Mutating a nanobody against a DUF2141 protein

The target was a DUF2141 domain-containing protein from Roseobacteraceae, or possibly one domain of it: MNKLFALTLFGAVLPLGALAEGVTLTVEGLRNDRGEVLVAVFDQAEAFDRLDFDKVVDFAEIPAHMGQVVHQFRALTSGPYAIFLFHDENSDQDLNFEGTTLLEGLGASGAANSGDDPDFSAASFPSGPVRIKVHYEE

Its binding site consisted mostly of loops, with a short helical stretch and a few strand residues. The starting binder was a nanobody: EVQLVESGGGLVQPGGSLRLSCAASDYISGRYALGWYRQAPGKGREFVAAIFYGDSTNYADSVKGRFTISRDNSKNTVYLQMNSLRAEDTAVYYCAAINILNPNAAYWGQGTQVTVSS

The predicted pose of the binder on its target:
Amino acid sequence: MNKLFALTLFGAVLPLGALAEGVTLTVEGLRNDRGEVLVAVFDQAEAFDRLDFDKVVDFAEIPAHMGQVVHQFRALTSGPYAIFLFHDENSDQDLNFEGTTLLEGLGASGAANSGDDPDFSAASFPSGPVRIKVHYEE
Amino acid sequence: EVQLVESGGGLVQPGGSLRLSCAASDYISGRYALGWYRQAPGKGREFVAAIFYGDSTNYADSVKGRFTISRDNSKNTVYLQMNSLRAEDTAVYYCAAINILNPNAAYWGQGTQVTVSS
Repeated sequence: MNKLFALTLFGAVLPLGALAEGVTLTVEGLRNDRGEVLVAVFDQAEAFDRLDFDKVVDFAEIPAHMGQVVHQFRALTSGPYAIFLFHDENSDQDLNFEGTTLLEGLGASGAANSGDDPDFSAASFPSGPVRIKVHYEE
Repeated sequence: EVQLVESGGGLVQPGGSLRLSCAASDYISGRYALGWYRQAPGKGREFVAAIFYGDSTNYADSVKGRFTISRDNSKNTVYLQMNSLRAEDTAVYYCAAINILNPNAAYWGQGTQVTVSS
């Protein structure tokens, strides 16, 4: 293989392939630095629509930081995906309620406003970047 | 459309026990917190107990240690075991399924009467 051909293969393939792989999640709207953001990734419509956490394709615990955090799921190269997440401020790995009032912030892909409840079709995105805003109840 | 039907209410003496059941007409997804509320005569509806995915539970202070919420997903049914009943527990008990992402999207049962009287 000559020198010119080898150079072209290295330059064209490696940079583009590396930039195209995985999901890069940006979680926005975090209100403090306490605890973690717990992230559940789904690639099956039925599992997402039911929030069946036994059937996630990937999961992450991300240390919380006021404002935003970023996490990369390098293995998630196929898509489509949907994400549910919450801000576990007390690190109990559970959603906390007081009556009907949710005590923790929630987010989902496709949920731009508080109270949005997208199904998988509305929530799904291809591999690559995704931004999810956390919404807190009063 | 999901319908919730409560059963197991009745008249019981103080110190007695009842078990309430709430049968759903269809599958209730993990998107819903399942719970019990009650309304005594002349009072507003108040929270009693809730259960959600992973079987995490939450109770009103007035019932902690006496009431136990549970569910059987194979039967689409939520239970409330009520022990050490008191006159103050007299109320209509309602089953609810409340959407975690949108609390305004809820299903409510018709209610079952519980009367604790000598």

Numbering is sequential along each chain, not by an antibody scheme, and residues belong to the binder unless labelled as the target's. At the start, CDR1 lay against target F48 to L51, with binder R31 forming a salt bridge to target D117. CDR2 met target F53, D94, L95 and F97, CDR3 reached target F84 and L106, and the framework covered target G99 and T100. All structures and outcomes here were computed, not measured. Each mutant was built on, and compared with, the best design so far, called the incumbent.

Mutant 1. F52->Y changed a CDR2 ring resting on target L95 and F97, and L101->M changed a CDR3 residue lying against target F84, L106 and D117. With these mutations, the binder was predicted to bind more strongly, and it became the incumbent. Y52 retained only target F97, while M101 kept all three partners. Flexible methionine may have fitted better, but the contacts did not reveal which mutation helped.

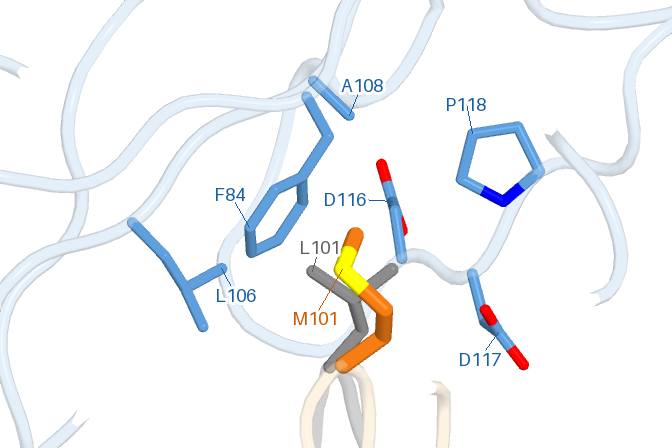
L101->M beside target F84, L106 and D117, with the old side chain gray, the new one orange and target residues blue. Throughout, dashed lines are the polar contacts of just the one model drawn; only those that persist from model to model count as bonds in the text.

Mutant 2. L34->I altered a CDR1 residue with no consistent target contact, and I98->V shortened a CDR3 side chain touching target T100. The computed effect on complex formation was a gain, so both were kept. V98 still met target T100, which I34 now grazed. Y53 shifted toward target D94 and L95 and away from target D52, suggesting an indirect benefit from repacking.

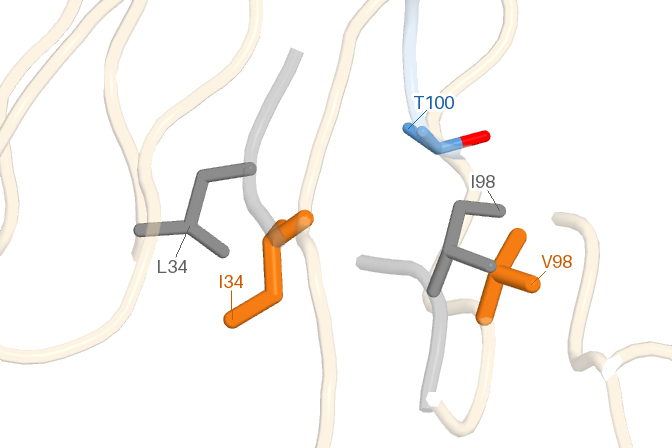
L34->I and I98->V near target T100.

Mutant 3. A33->S in CDR1 replaced a methyl group against target F97 and T100, and A50->W in CDR2 enlarged a residue that skimmed target G99 and T100. Carrying both, the binder was expected to attach far less firmly, and the incumbent stayed. No reliable bound arrangement emerged. Tryptophan may have crowded the target loop, or serine may have suited the aromatic neighbour poorly.

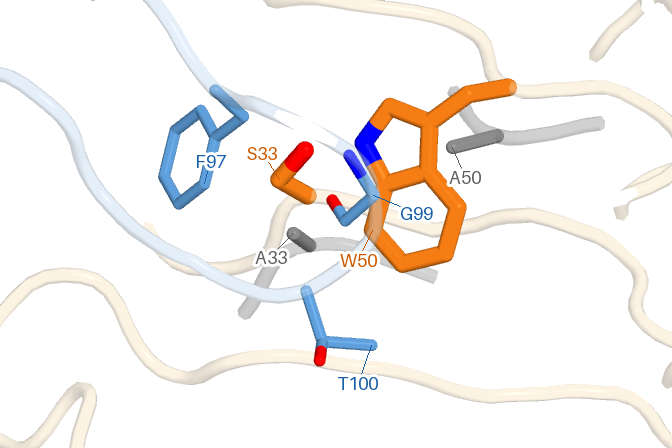
A33->S and A50->W with target F97, G99 and T100.

Mutant 4. V98->G and I100->Q both fell in CDR3, where the valine touched target T100 and the isoleucine touched target F84 and F97. Of the two designs, the incumbent was by far the better predicted binder, and it remained. The mutant could not be placed on the target with confidence. Removing one nonpolar side chain and making another polar probably sacrificed hydrophobic packing.

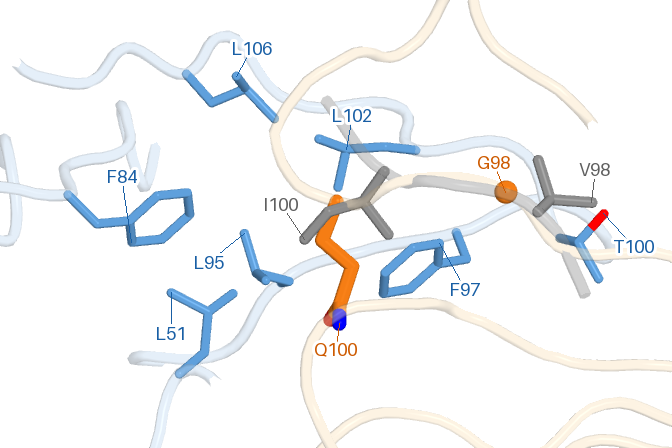
V98->G and I100->Q with target F84, F97 and T100.

Mutant 5. Y53->N and S56->N put two amides in CDR2. Y53 had lain against target F53 and L95, hydrogen-bonding to target D94 and the target L95 backbone, while S56 had no regular partner. The predicted consequence was roughly preserved binding, and neither was adopted. N53 touched target F53 and bonded to the target L51 backbone, and N56 took over the bond to target D94, perhaps an even trade.

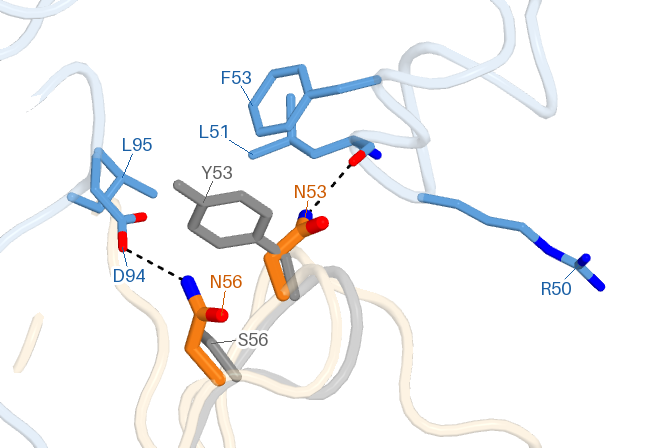
Y53->N and S56->N with target L51, F53, D94 and L95.

Mutant 6. Y27->H changed a CDR1 ring resting on target R50, and I100->S shrank the CDR3 side chain against target F84 and F97. In the prediction, this seemed to hurt binding badly, and both were dropped. H27 had no lasting contact, and S100 only brushed target F97, L102 and L106. As in mutant 4, a polar residue at position 100 was a plausible cause, though not an isolated one.

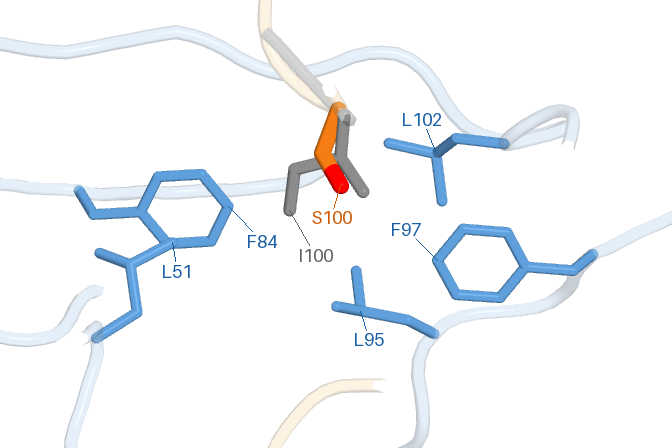
I100->S among target F84, F97 and L102.

Mutant 7. A33->V enlarged the CDR1 residue against target F97 and T100, and G54->P changed a CDR2 residue without a steady contact. So mutated, the binder was predicted to bind more strongly and became the incumbent. V33 kept both partners, and P54 gained none. S29 and R31 added hydrogen bonds to the target R50 backbone and Y52 reached target L95, although other bonds disappeared, including that of Y53 to target D94. Valine may have filled space better, or proline may have stiffened CDR2.

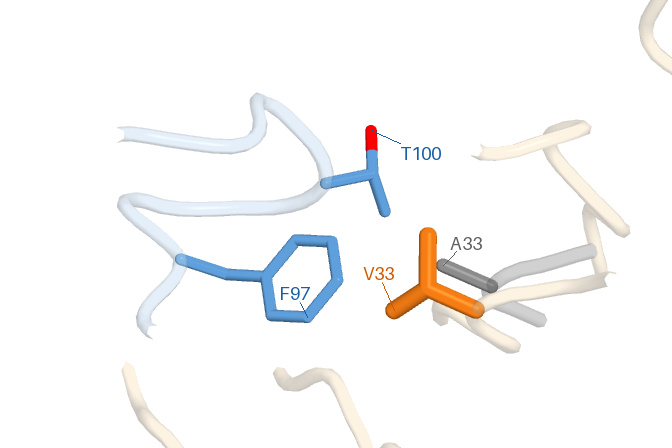
A33->V beside target F97 and T100.

Mutant 8. Y52->E and Y53->R put charges in CDR2, where Y52 had covered target L95 and F97 and Y53 had hydrogen-bonded to target D54. The modelled result for complex formation was a loss, leaving the incumbent in place. E52 still touched target F97 but sat near target D94, and R53 found no stable partner. Repulsion between the two carboxylates probably compounded the loss of ring packing.

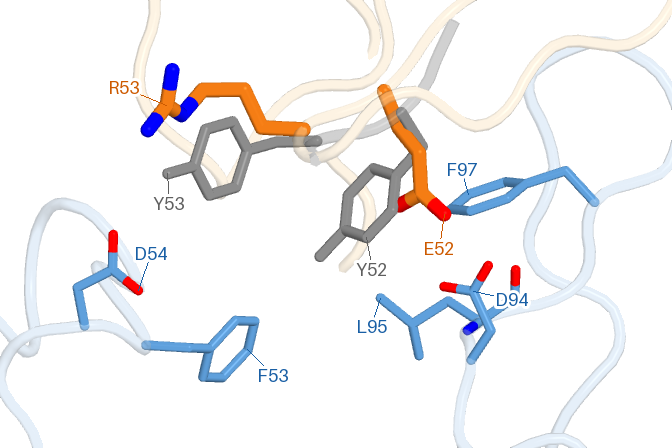
Y52->E and Y53->R with target D54, D94, L95 and F97.

Mutant 9. Y27->I and S29->Q changed two CDR1 residues touching target R50, the serine also bonding to its backbone. With this pair, the binder was expected to attach about as firmly, and the incumbent was retained. I27 hydrogen-bonded to target R50 through its own backbone, and Q29 leaned on target D52. This edge of the interface apparently accepted alternative contacts.

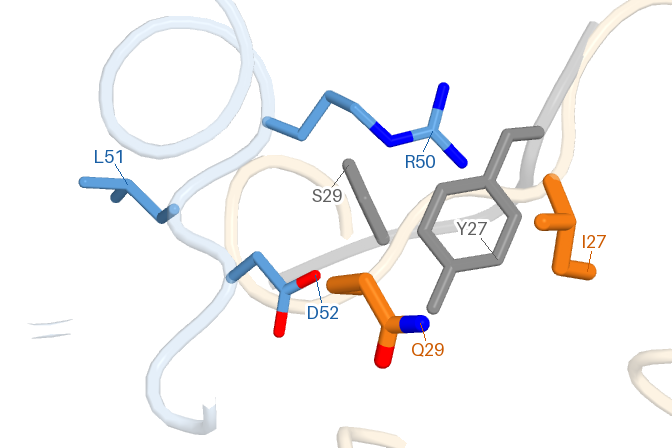
Y27->I and S29->Q with target R50, L51 and D52.

Mutant 10. In CDR2, Y52->F removed the hydroxyl from the ring on target L95 and F97, and S56->R lengthened a residue that grazed target D94 and L95. Between mutant and incumbent, the better predicted binder was the incumbent, which stayed. F52 added target L102, and R56 made a salt bridge with target D94 and a bond to the target Q93 backbone. However, I100 lost target F97 and M101 lost target L106, so poorer CDR3 packing may have outweighed those additions.

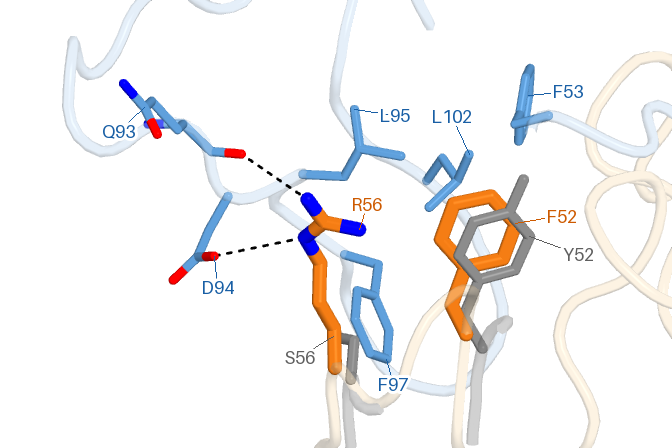
Y52->F and S56->R with target Q93, D94, L95, F97 and L102.

Mutant 11. Y53->N and S56->N returned, now alongside V33 and P54. Here Y53 had bonded to target D54, and S56 had lightly touched target D94 and L95. The computed consequence was strengthened binding, and both were carried forward. N53 had no persistent contact, but N56 hydrogen-bonded to target D94 and the target L95 backbone. Unlike in mutant 5, Y53 no longer supplied those bonds, so replacing it probably cost less.

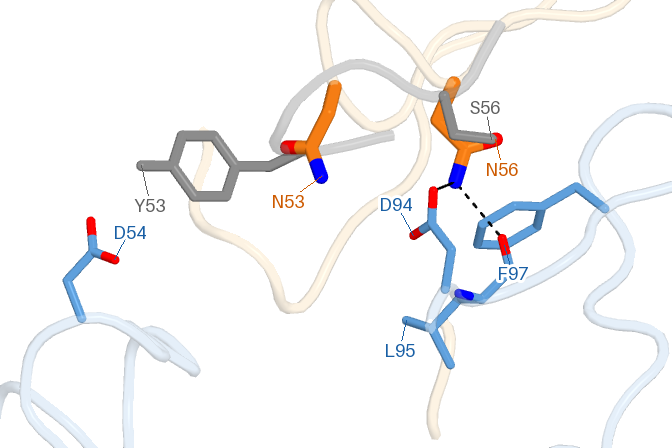
Y53->N and S56->N with target D54, D94, L95 and F97.

Mutant 12. V98->T and M101->K made CDR3 more polar, replacing the valine on target T100 and the methionine on target F84, L106 and D117. Modelled binding appeared to suffer greatly, and neither was kept. T98 bonded to the target T100 backbone, and K101 formed a salt bridge with target D117 but left target L106. CDR1 lost contacts with target F48 and R50, perhaps because lysine intruded where R31 already paired with target D117.

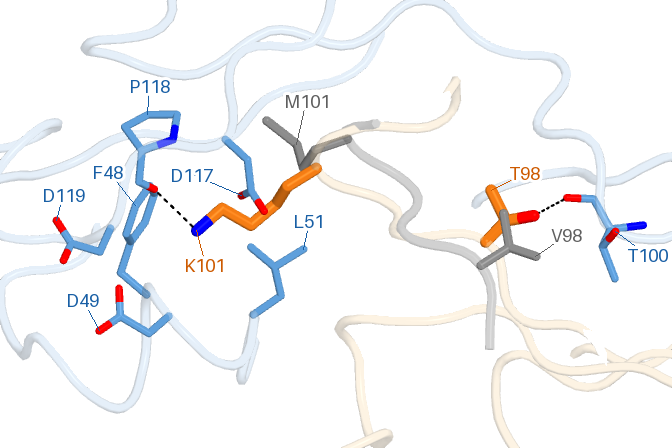
V98->T and M101->K with target F48, T100, D117 and P118.

Mutant 13. V33->I enlarged the CDR1 residue on target F97 and T100, and Y52->S removed the CDR2 ring on target L95 and F97. Changed this way, the binder was predicted to bind far less strongly and was set aside. I33 added target L102, S52 kept only target F97, and N56 lost its bond to target D94. Either the missing ring or the extra bulk could have disturbed the fit.

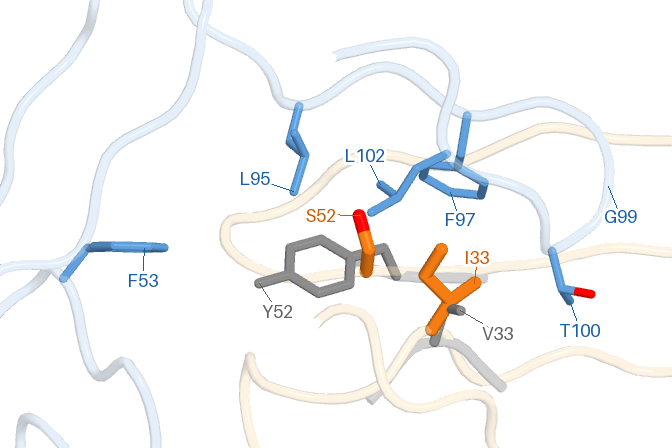
V33->I and Y52->S with target L95, F97, T100 and L102.

Mutant 14. S29->G and G35->D changed CDR1, where the serine rested on target R50 and the glycine just reached target T100. For complex formation, the prediction was a large loss, so the incumbent stood. G29 scarcely touched target R50, while D35 pressed on target T100, which lost its hydrogen bond from binder Y37. A carboxylate in this confined spot was a likely liability.

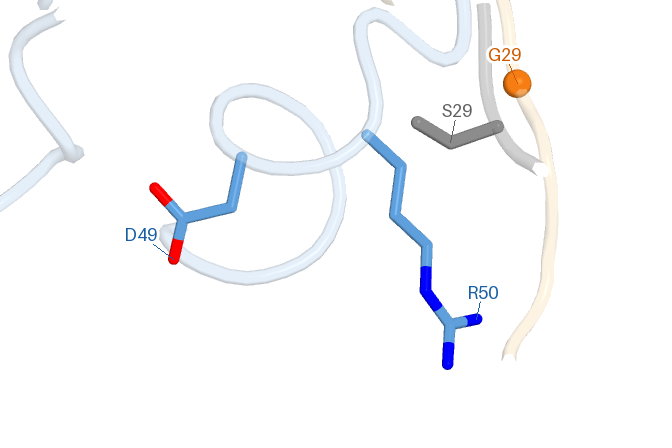
S29->G beside target D49 and R50.

Mutant 15. Y52->I replaced the CDR2 ring on target L95 and F97, and P103->I replaced a CDR3 proline in slight contact with target E137. Bearing both, the binder was expected to attach much less firmly, and neither was adopted. I52 met only target F97. I103 settled against target E137, but N102 lost its bond to the target G115 backbone. Reduced ring coverage or a looser CDR3 might have been responsible.

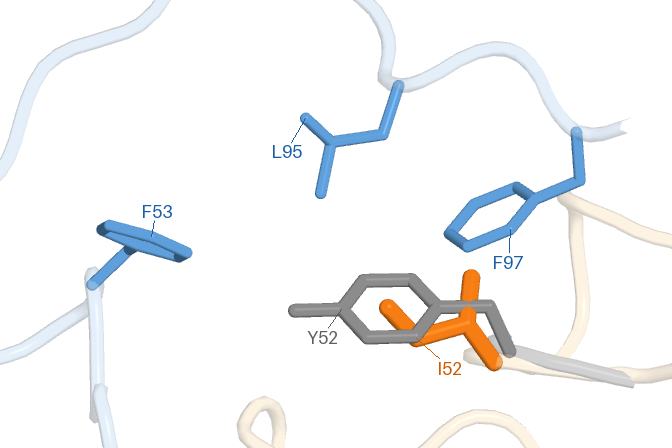
Y52->I beside target F53, L95 and F97.

Mutant 16. V33->I and G35->L added bulk to CDR1, where the valine met target F97 and T100 and the glycine skimmed the latter. Of the two designs, the incumbent was computed to bind far better, and it remained. L35 lay against target G99 and T100, I33 kept only target F97, and Y37 again lost its bond to target T100. Together with mutant 14, this suggested little room at position 35.

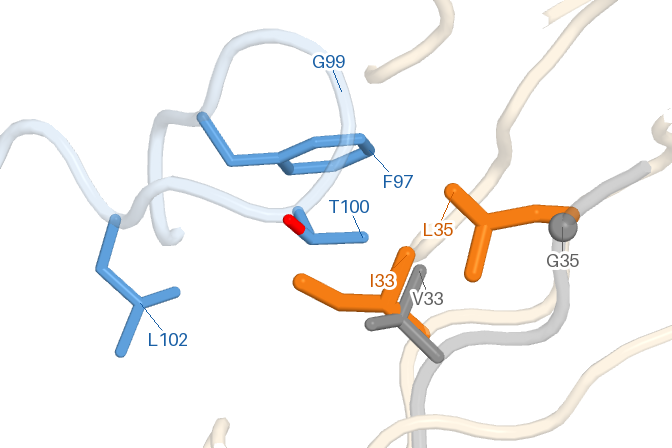
V33->I and G35->L with target F97, G99 and T100.

Mutant 17. In CDR2, Y52->A cut back the ring on target L95 and F97, and N58->P replaced a residue hydrogen-bonded to the target G99 backbone. The predicted consequence was greatly weakened binding, and both were discarded. A52 touched only target F97, and P58 merely brushed target G99. Proline cannot donate a hydrogen bond and may also have distorted the backbone, adding to the lost packing.

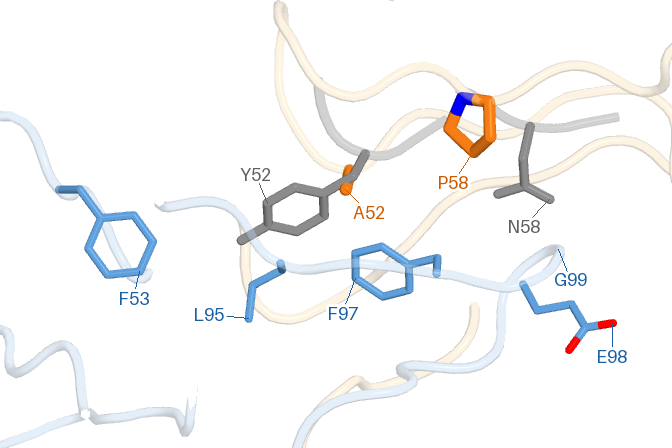
Y52->A and N58->P with target L95, F97 and G99.

The best design was mutant 11, which had a confidently modelled interface and was predicted to bind far better than the start. It carried A33->V, L34->I, F52->Y, Y53->N, G54->P, S56->N, I98->V and L101->M: EVQLVESGGGLVQPGGSLRLSCAASDYISGRYVIGWYRQAPGKGREFVAAIYNPDNTNYADSVKGRFTISRDNSKNTVYLQMNSLRAEDTAVYYCAAVNIMNPNAAYWGQGTQVTVSS

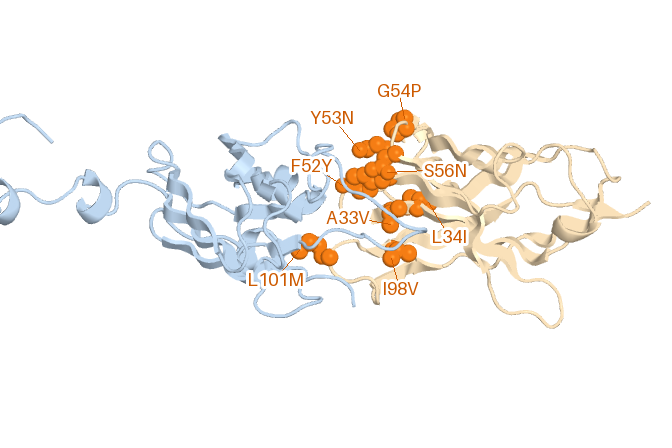
The final complex, with the target pale blue, the binder pale orange and side chains that differ from the start as orange spheres.

Because mutations came in pairs, preferences at single positions remained inferences. The predictions favored a hydrophobic centre: valines at 33 and 98 against target T100, an aromatic ring at 52 over target L95 and F97, and nonpolar I100 and M101 against target F84. Around it, they favored neutral hydrogen bonders, with N56 at target D94, N58 at the target G99 backbone and Y37 at target T100. R31 and N99 held target D117 but were never varied, while positions 27 and 29 tolerated some change. The predictions argued against polar replacements at 98, 100 and 101, bulk at 50, bulk or charge at 35, a nonaromatic residue at 52 and proline at 58. They also disfavored new salt bridges that came at the expense of existing packing.